The target is the DUF1573 domain-containing protein of a Saprospiraceae bacterium.

Target sequence: MRRKLHIPLWIAMFAFSCQSGPEPGFQSNYTGILATIGIPQDEQGRILADQMANIRFATDTIDIDTIREGTRLTIPVDFTNTGVQPLVISDVRSHCGCTGVEWPKEPIASGGHGSLQLVFNSEGQRYSQNKTIFVTINGIPNIRNIFLIGYVEPSQQ

Starting minibinder: QDELYEKFLDWLYENAEQESSEEEQIQKLAIIQLFHKERRNNKELTEEEEELMEELLKKILKR

Folding the sequences together gives this model.
Amino acid sequence: MRRKLHIPLWIAMFAFSCQSGPEPGFQSNYTGILATIGIPQDEQGRILADQMANIRFATDTIDIDTIREGTRLTIPVDFTNTGVQPLVISDVRSHCGCTGVEWPKEPIASGGHGSLQLVFNSEGQRYSQNKTIFVTINGIPNIRNIFLIGYVEPSQQ
Amino acid sequence: QDELYEKFLDWLYENAEQESSEEEQIQKLAIIQLFHKERRNNKELTEEEEELMEELLKKILKR
């Protein structure tokens, strides 16, 4: 007599069940992949921003005071990764070509330091300056701001 | 390719001052982390990760 005939085949079907959630929910795919690429979420699906990278600038506002048109300034902006994951700066831009930026391309370890090199060319600029530099990172929010303020006196013709 | 990433960075920049929903913030982060994994860490993306990145880029860039 086969005593193991009481093992129903439906148990084997449940063991192969990958059918929980046949709907390809964008959220369910996100949860698995997001965790593996360093985007942890709480039980409500909110990003745990305090478990990601974060940047703290030594200053987020650069006051150049008053300068004459034609002055070219090179300004270091030091920063720290205050997050718990490696910080990646993906891009740094401003609205005008008067501002160039150099930044470290390699990841900055948790608690690590780096520096942006901001170049402001005042040629063709005049009067009140209010420029925003946008820093793209792998944290929340993705865009961080540095402000350049001051005044450019036009050169005389 | 690199063209899609540059278009994404351009889009981020053009929309830098606009509010993002929580879903959009997740989508932007996922694209950034996937590009970082592939380009800077020299690691292959899985097929699932590639599909996700392409889907998100299409959604973000086509809005």
């Amino acid at each position: 007599m086969r005593r193991k005939l009481h093992i129903p085949l439906w148990i084997a079907m449940f063991a192969f069940s990958c059918q929980s959630g046949p709907e390809p929910g964008f959220q369910s795919n996100y949860t698995g992949i997001l965790a593996t690429i360093g985007i942890p979420q709480d039980e409500q699906g909110r990003i745990l921003a305090d478990q990601m990278a974060n940047i703290r600038f030594a200053t987020d506002t650069i006051d150049i005071d008053t300068i004459r048109e034609g002055t070219r300034l090179t300004i270091p902006v030091d920063f720290t990764n205050t997050g718990v994951q490696p910080l990646v700066i993906s891009d740094v831009r401003s609205h005008c070509g008067c501002t160039g930026v150099e930044w470290p391309k390699e990841p900055i370890a948790s608690g690590g330091h780096g520096s942006l090199q901001l170049v402001f060319n005042s040629e063709g600029q005049r009067y009140s300056q209010n420029k925003t530099i946008f820093v793209t990172i792998n944290g929340i929010p993705n865009i961080r701001n540095i402000f350049l303020i001051g005044y450019v006196e036009p050169s005389q013709q | 390719q690199d063209e899609l990433y540059e278009k994404f960075l351009d889009w981020l920049y053009e929309n830098a001052e606009q509010e993002s929903s929580e879903e959009e913030q997740i989508q932007k982060l996922a694209i950034i982390q996937l590009f970082h994994k592939e380009r800077r860490n020299n690691k292959e993306l899985t097929e699932e990760e590639e599909e996700l990145m392409e889907e998100l880029l299409k959604k973000i860039l086509k809005r």

All structures and binding effects described here were computed, and none was measured.

## Trial 1: L52H

L52H scored far below the starting design, which remained the running best. In the binder's third helix, Leu52 had packed against target Tyr30 and Ile33, whereas histidine kept only Ile33. A polar ring probably suited this hydrophobic patch less well than leucine.

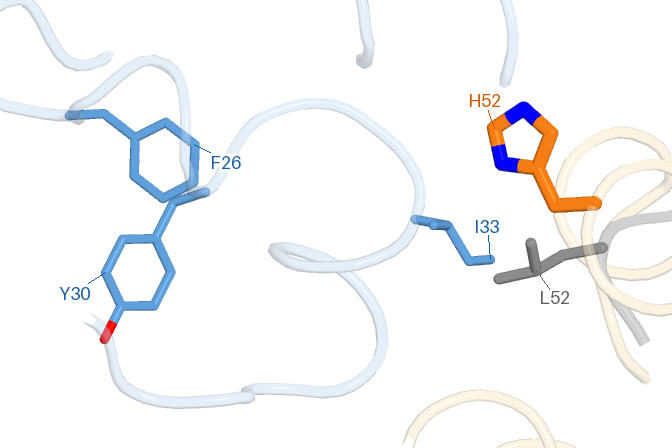
L52H beside target Tyr30 and Ile33, with the old side chain gray, the new one orange and target residues blue. Each close-up shows one of several predicted models, with close polar atoms joined by dashes; only those that persist from model to model count as bonds in the text.

## Trial 2: Y5S/A16Y

This pair scored below the running best. In the first helix, serine lost Tyr5's hydrogen bond to target Ser90, probably for lack of reach. In the following loop, Tyr16 met the same target residues as alanine, Phe134 and Ile143. Either mutation could have been responsible.

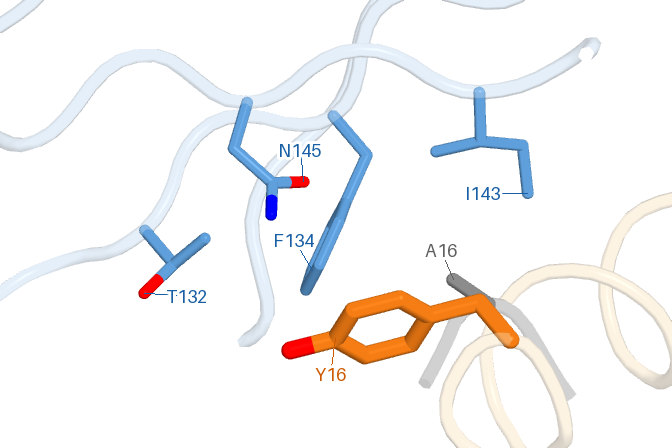
A16Y near target Phe134 and Ile143.

## Trial 3: I26V

I26V scored above the running best and replaced it. Ile26, in the binder's second helix, had touched target Leu34 and Ile47, and valine retained only Ile47. The smaller side chain may have fitted more comfortably, but the contacts alone did not explain the gain.

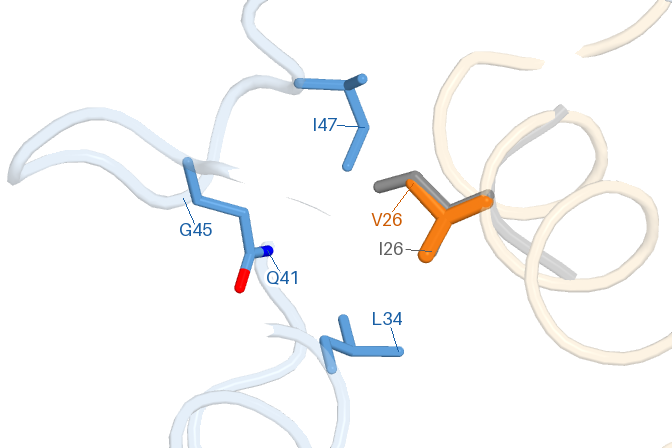
I26V with target Leu34 and Ile47.

## Trial 4: E48F

With E48F, the design scored far below the running best. Glu48, in the third helix, had rested against target Ile33, and phenylalanine added Tyr30. The contacts gave no reason for the drop, a reminder that extra hydrophobic packing need not improve predicted binding.

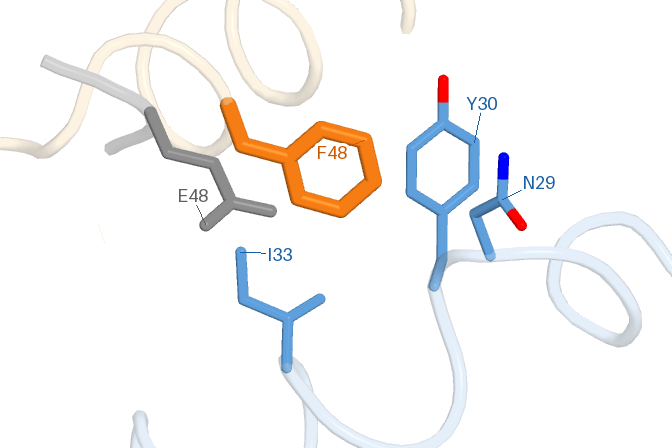
E48F beside target Tyr30 and Ile33.

## Trial 5: L12Y

L12Y scored below the running best. Leu12, in the first helix, had only grazed target Thr136 and Ile143. Tyrosine packed against both and Asn142, hydrogen-bonding to Thr136 and Asn142. However, binder Tyr13 lost its hydrogen bond to the target His95 side chain, and binder Ile32 left Asn142, suggesting that the ring crowded its neighbours.

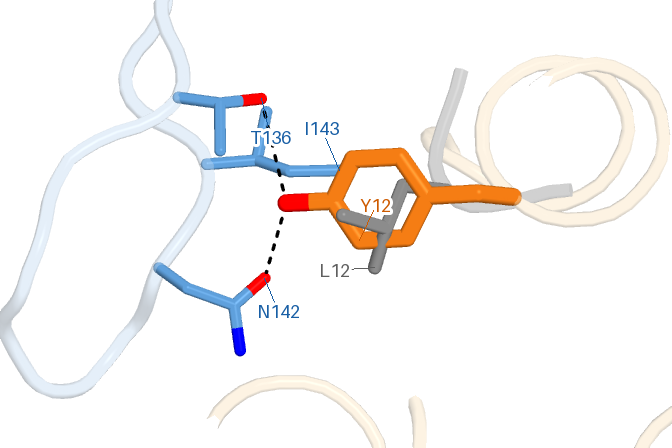
L12Y among target Thr136, Asn142 and Ile143.

## Trial 6: L9F/A30F

Together, L9F/A30F scored below the running best. In the first helix, Phe9 added target Ser90 to leucine's contact with Asp91. In the second, Phe30 packed on target Ile33 and Ile37, where alanine had made little contact. Binder Tyr13 traded its hydrogen bonds with the target's Ser94 and His95 backbone for bonds to Asp91 and Thr136, perhaps displaced by the added bulk.

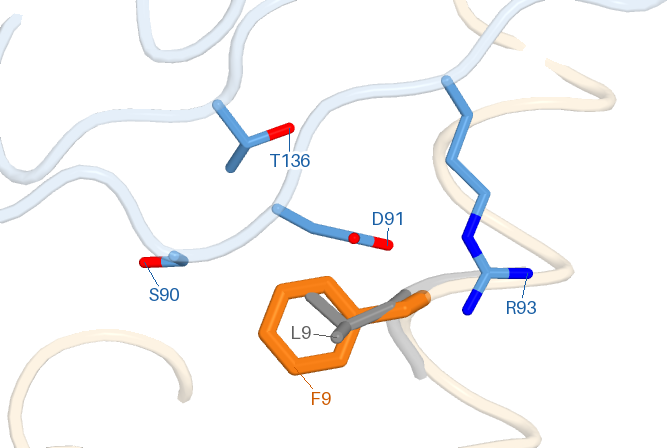
L9F near target Ser90 and Asp91.

## Trial 7: L29N

The L29N variant scored below the running best. Leu29, in the second helix, had nestled among target Ile39, Met52, Asn138, Gly139 and Ile140. Asparagine hydrogen-bonded to the backbone of Asn138 and Gly139 but gave up Met52 and Ile140. The new bonds apparently did not repay the lost hydrophobic packing.

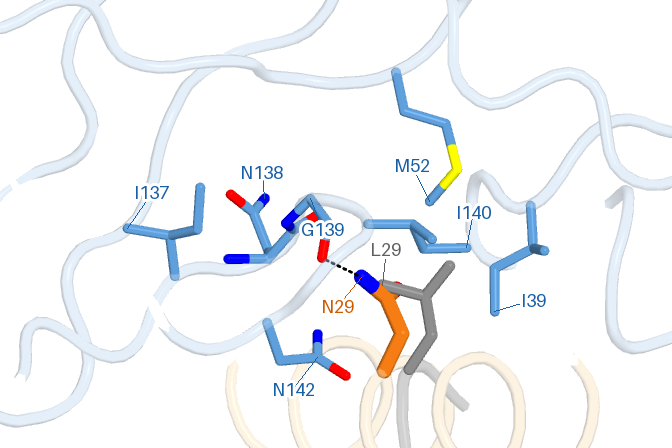
L29N among target Ile39, Met52, Asn138, Gly139 and Ile140.

## Trial 8: L12F

L12F scored far below the running best. Unlike the loosely engaged leucine, phenylalanine packed on target Thr136, Asn142 and Ile143, while binder Ile32 and Gln33 lost their contacts with target Asn138. Both rings tried here seemed to disturb the surrounding interface, with tyrosine's hydrogen bonds possibly softening the cost.

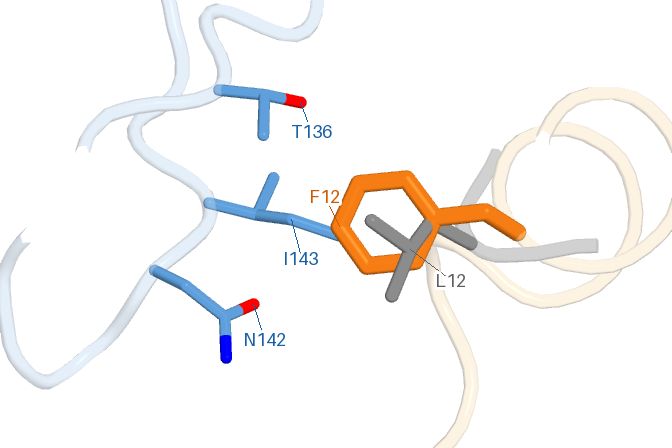
L12F with target Thr136, Asn142 and Ile143.

## Trial 9: D10E

Although conservative, D10E scored below the running best. Asp10, in the first helix, had formed a salt bridge with target Arg93, which glutamate hardly reached. The charge was unchanged, so the longer side chain probably placed it badly.

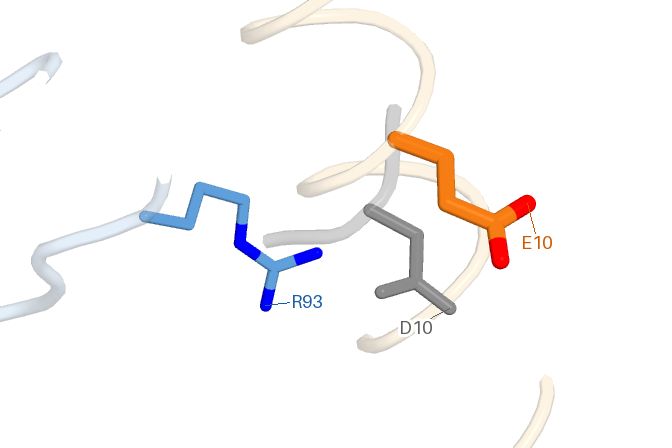
D10E beside target Arg93.

## Trial 10: Q25N

Q25N also scored below the running best. Gln25, in the second helix, had only brushed target Ile140 and Asn142, while the shorter asparagine packed on Ile140. The contacts offered no clear explanation.

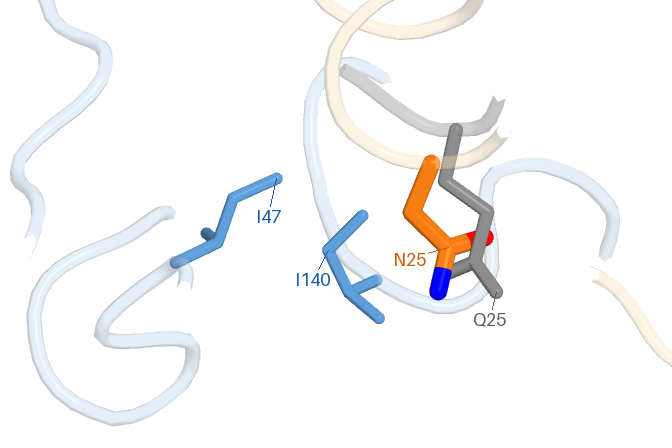
Q25N near target Ile47 and Ile140.

## Trial 11: Q33F/H36L

Q33F/H36L scored far below the running best, and its position on the target could not be predicted reliably. In the second helix, Gln33 had hydrogen-bonded to target Asn138 and the Ile37 backbone, and His36 had packed on target Val88. Phenylalanine cannot make such side-chain bonds, a plausible cause, though H36L may also have contributed.

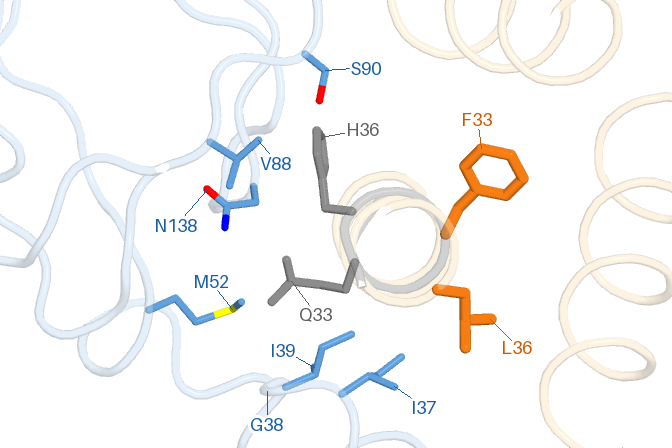
Q33F/H36L laid onto the earlier design's pose, near target Ile37, Val88 and Asn138.

## Trial 12: L9K/E22F

L9K/E22F scored above the running best, and both mutations were carried forward. Lys9 touched target Asp91, as leucine had. In the second helix, Glu22 had scarcely met target Arg46, whereas phenylalanine packed against target Phe26, Ile47, Ala49 and Ile140. Covering that hydrophobic patch plausibly helped, but neither mutation was tested alone.

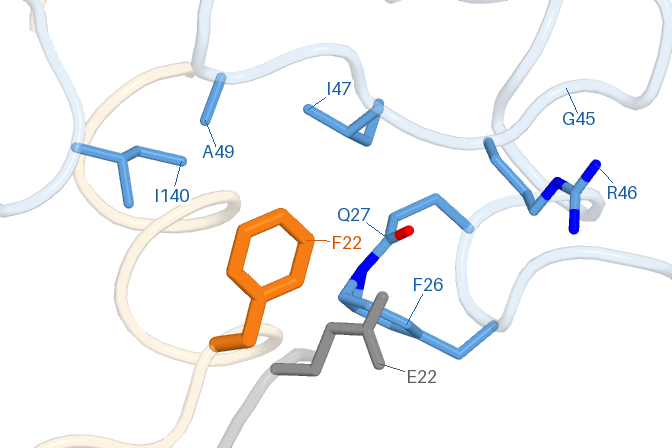
E22F among target Phe26, Ile47, Ala49 and Ile140.

## Trial 13: A16M/E55Q

These mutations scored below the running best. Met16 added target Ile143 to alanine's contact with Phe134, but binder Glu17 lost Phe134 and binder Tyr13 stopped packing on target Ser94. In the third helix, Gln55 stayed as marginal to target Tyr30 as glutamate had been. Crowding in the loop or the lost charge could have mattered.

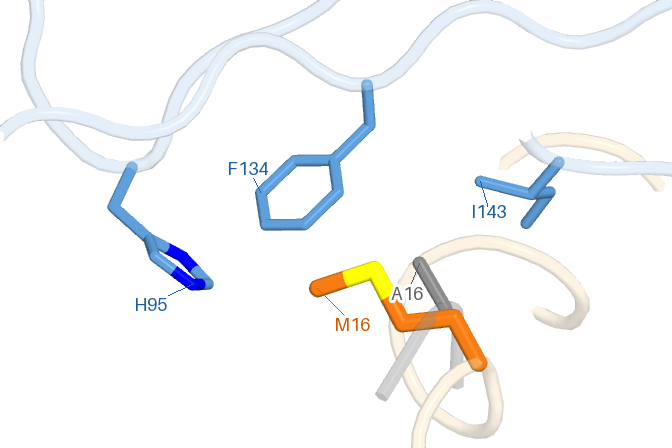
A16M beside target Phe134 and Ile143.

## Trial 14: K9H/Q33N

Scoring above the running best, K9H/Q33N took its place. His9 kept the contact with target Asp91 and added packing and a hydrogen bond with Ser90. Asn33 preserved glutamine's bond to the target Ile37 backbone without packing on that residue. Binder Glu6 also gained a salt bridge with target Arg93. The richer polar network may explain the gain, which belonged to the pair.

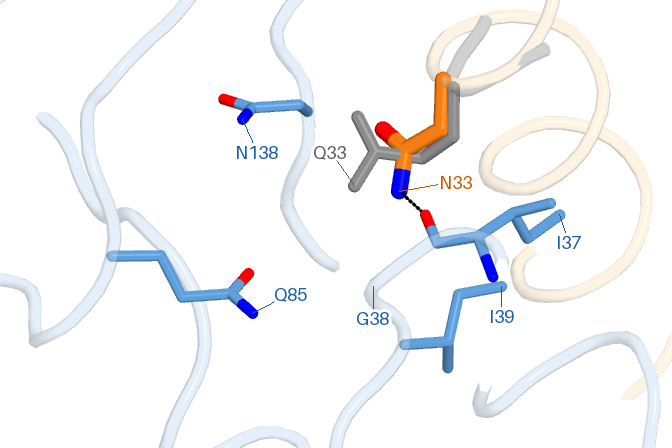
Q33N near target Ile37 and Asn138.

## Trial 15: D10N/I32T

D10N/I32T scored far below the running best. Neutral Asn10 reduced the salt bridge with target Arg93 to a hydrogen bond. In the second helix, Thr32 exchanged isoleucine's packing on target Asn138 for a hydrogen bond to Asn142, and binder His9 lost target Ser90. As with D10E, losing the salt bridge probably hurt, although its share was not isolated.

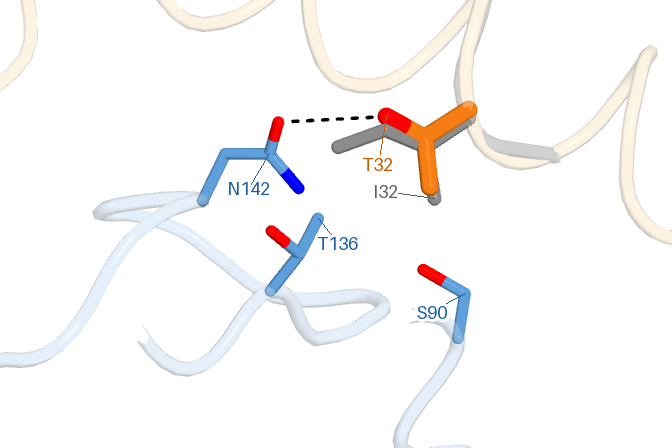
I32T near target Thr136 and Asn142, with the old binder laid onto the new pose.

## Trial 16: A16F/Q25L

The A16F/Q25L variant scored below the running best. Phe16 shared alanine's target partners, Phe134 and Ile143, while binder Glu17 again lost Phe134. By now Gln25 was bonding through its side chain to the target Asn142 backbone. Leucine lost that bond and the contact with target Pro141, keeping Ile140 and its own backbone bond to Asn142. Both mutations could have carried a cost.

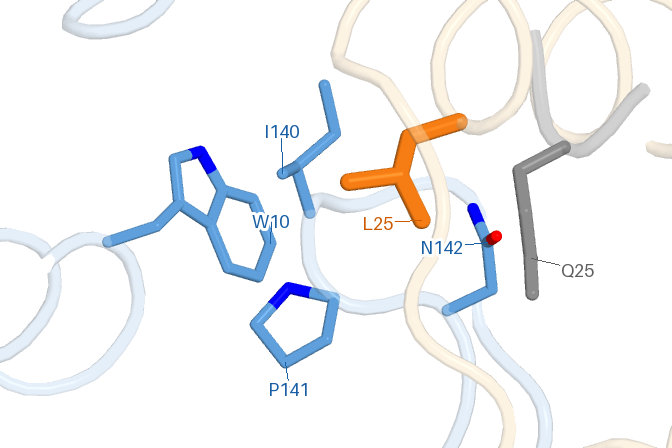
Q25L beside target Ile140, Pro141 and Asn142.

## Trial 17: Y13E/F22M

Y13E/F22M scored about level with the running best, which was retained. In the first helix, Glu13 replaced tyrosine's hydrogen bonds to the target Ser94 and His95 backbone with a salt bridge to Arg93 and a bond to the His95 side chain. Met22 kept target Ile140 but lost Ile47. Gains and losses may have cancelled, or both mutations may have been neutral.

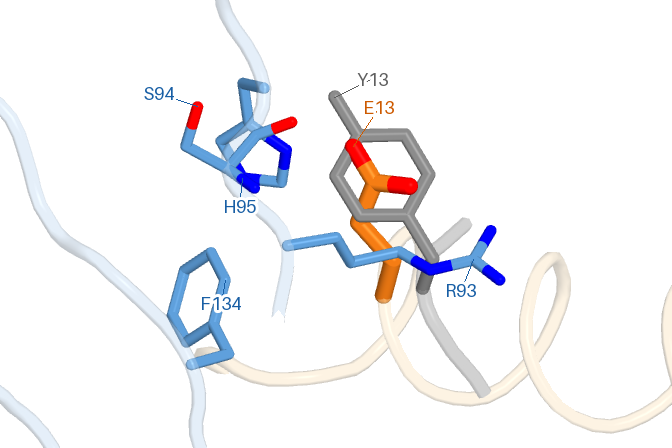
Y13E among target Arg93, Ser94, His95 and Phe134.

## The final design and what the target wants

The best design came from trial 14 and carried L9H/E22F/I26V/Q33N. It scored far above the start, with a confidently predicted interface.

Final sequence: QDELYEKFHDWLYENAEQESSFEEQVQKLAIINLFHKERRNNKELTEEEEELMEELLKKILKR

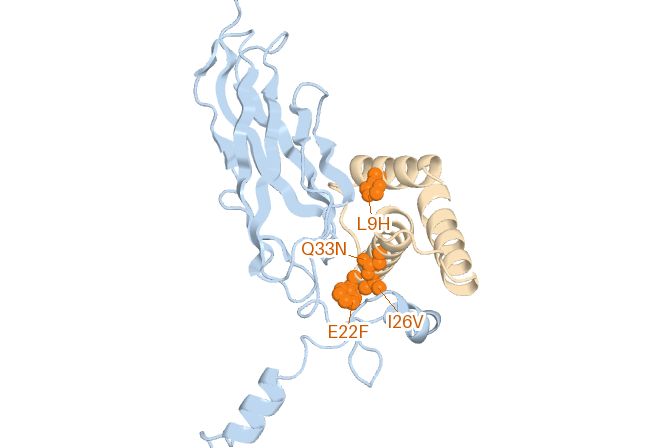
The final complex, with the target pale blue, the binder pale orange and side chains that differ from the start as orange spheres.

Along the binder's first helix, the predictions favor polar partners for the target: Tyr5 and His9 at Ser90, and Glu6 and Asp10 at Arg93. Position 10 appears to need both aspartate's charge and its short reach. Tyr13 spans target Arg93 to His95 and Phe134, though glutamate was tolerated there alongside F22M.

In the second and third helices, the predictions favor hydrophobic side chains: Phe22 and Val26 at target Ile47, Leu29 among Ile39, Met52 and Ile140, and Leu52 on Tyr30 and Ile33. Binder Gln25 and Asn33 supply amides for the target backbone at Asn142 and Ile37. The support for His9, Phe22 and Asn33 comes only from paired mutations.

The predictions argue against aromatic rings at binder positions 12 and 48, and against polar replacements for Leu29 or Leu52. Ala16 is probably best left small, although each larger replacement came with a second mutation. Added contacts often accompanied worse predicted binding, so a new side chain should also be judged by what its neighbours lose.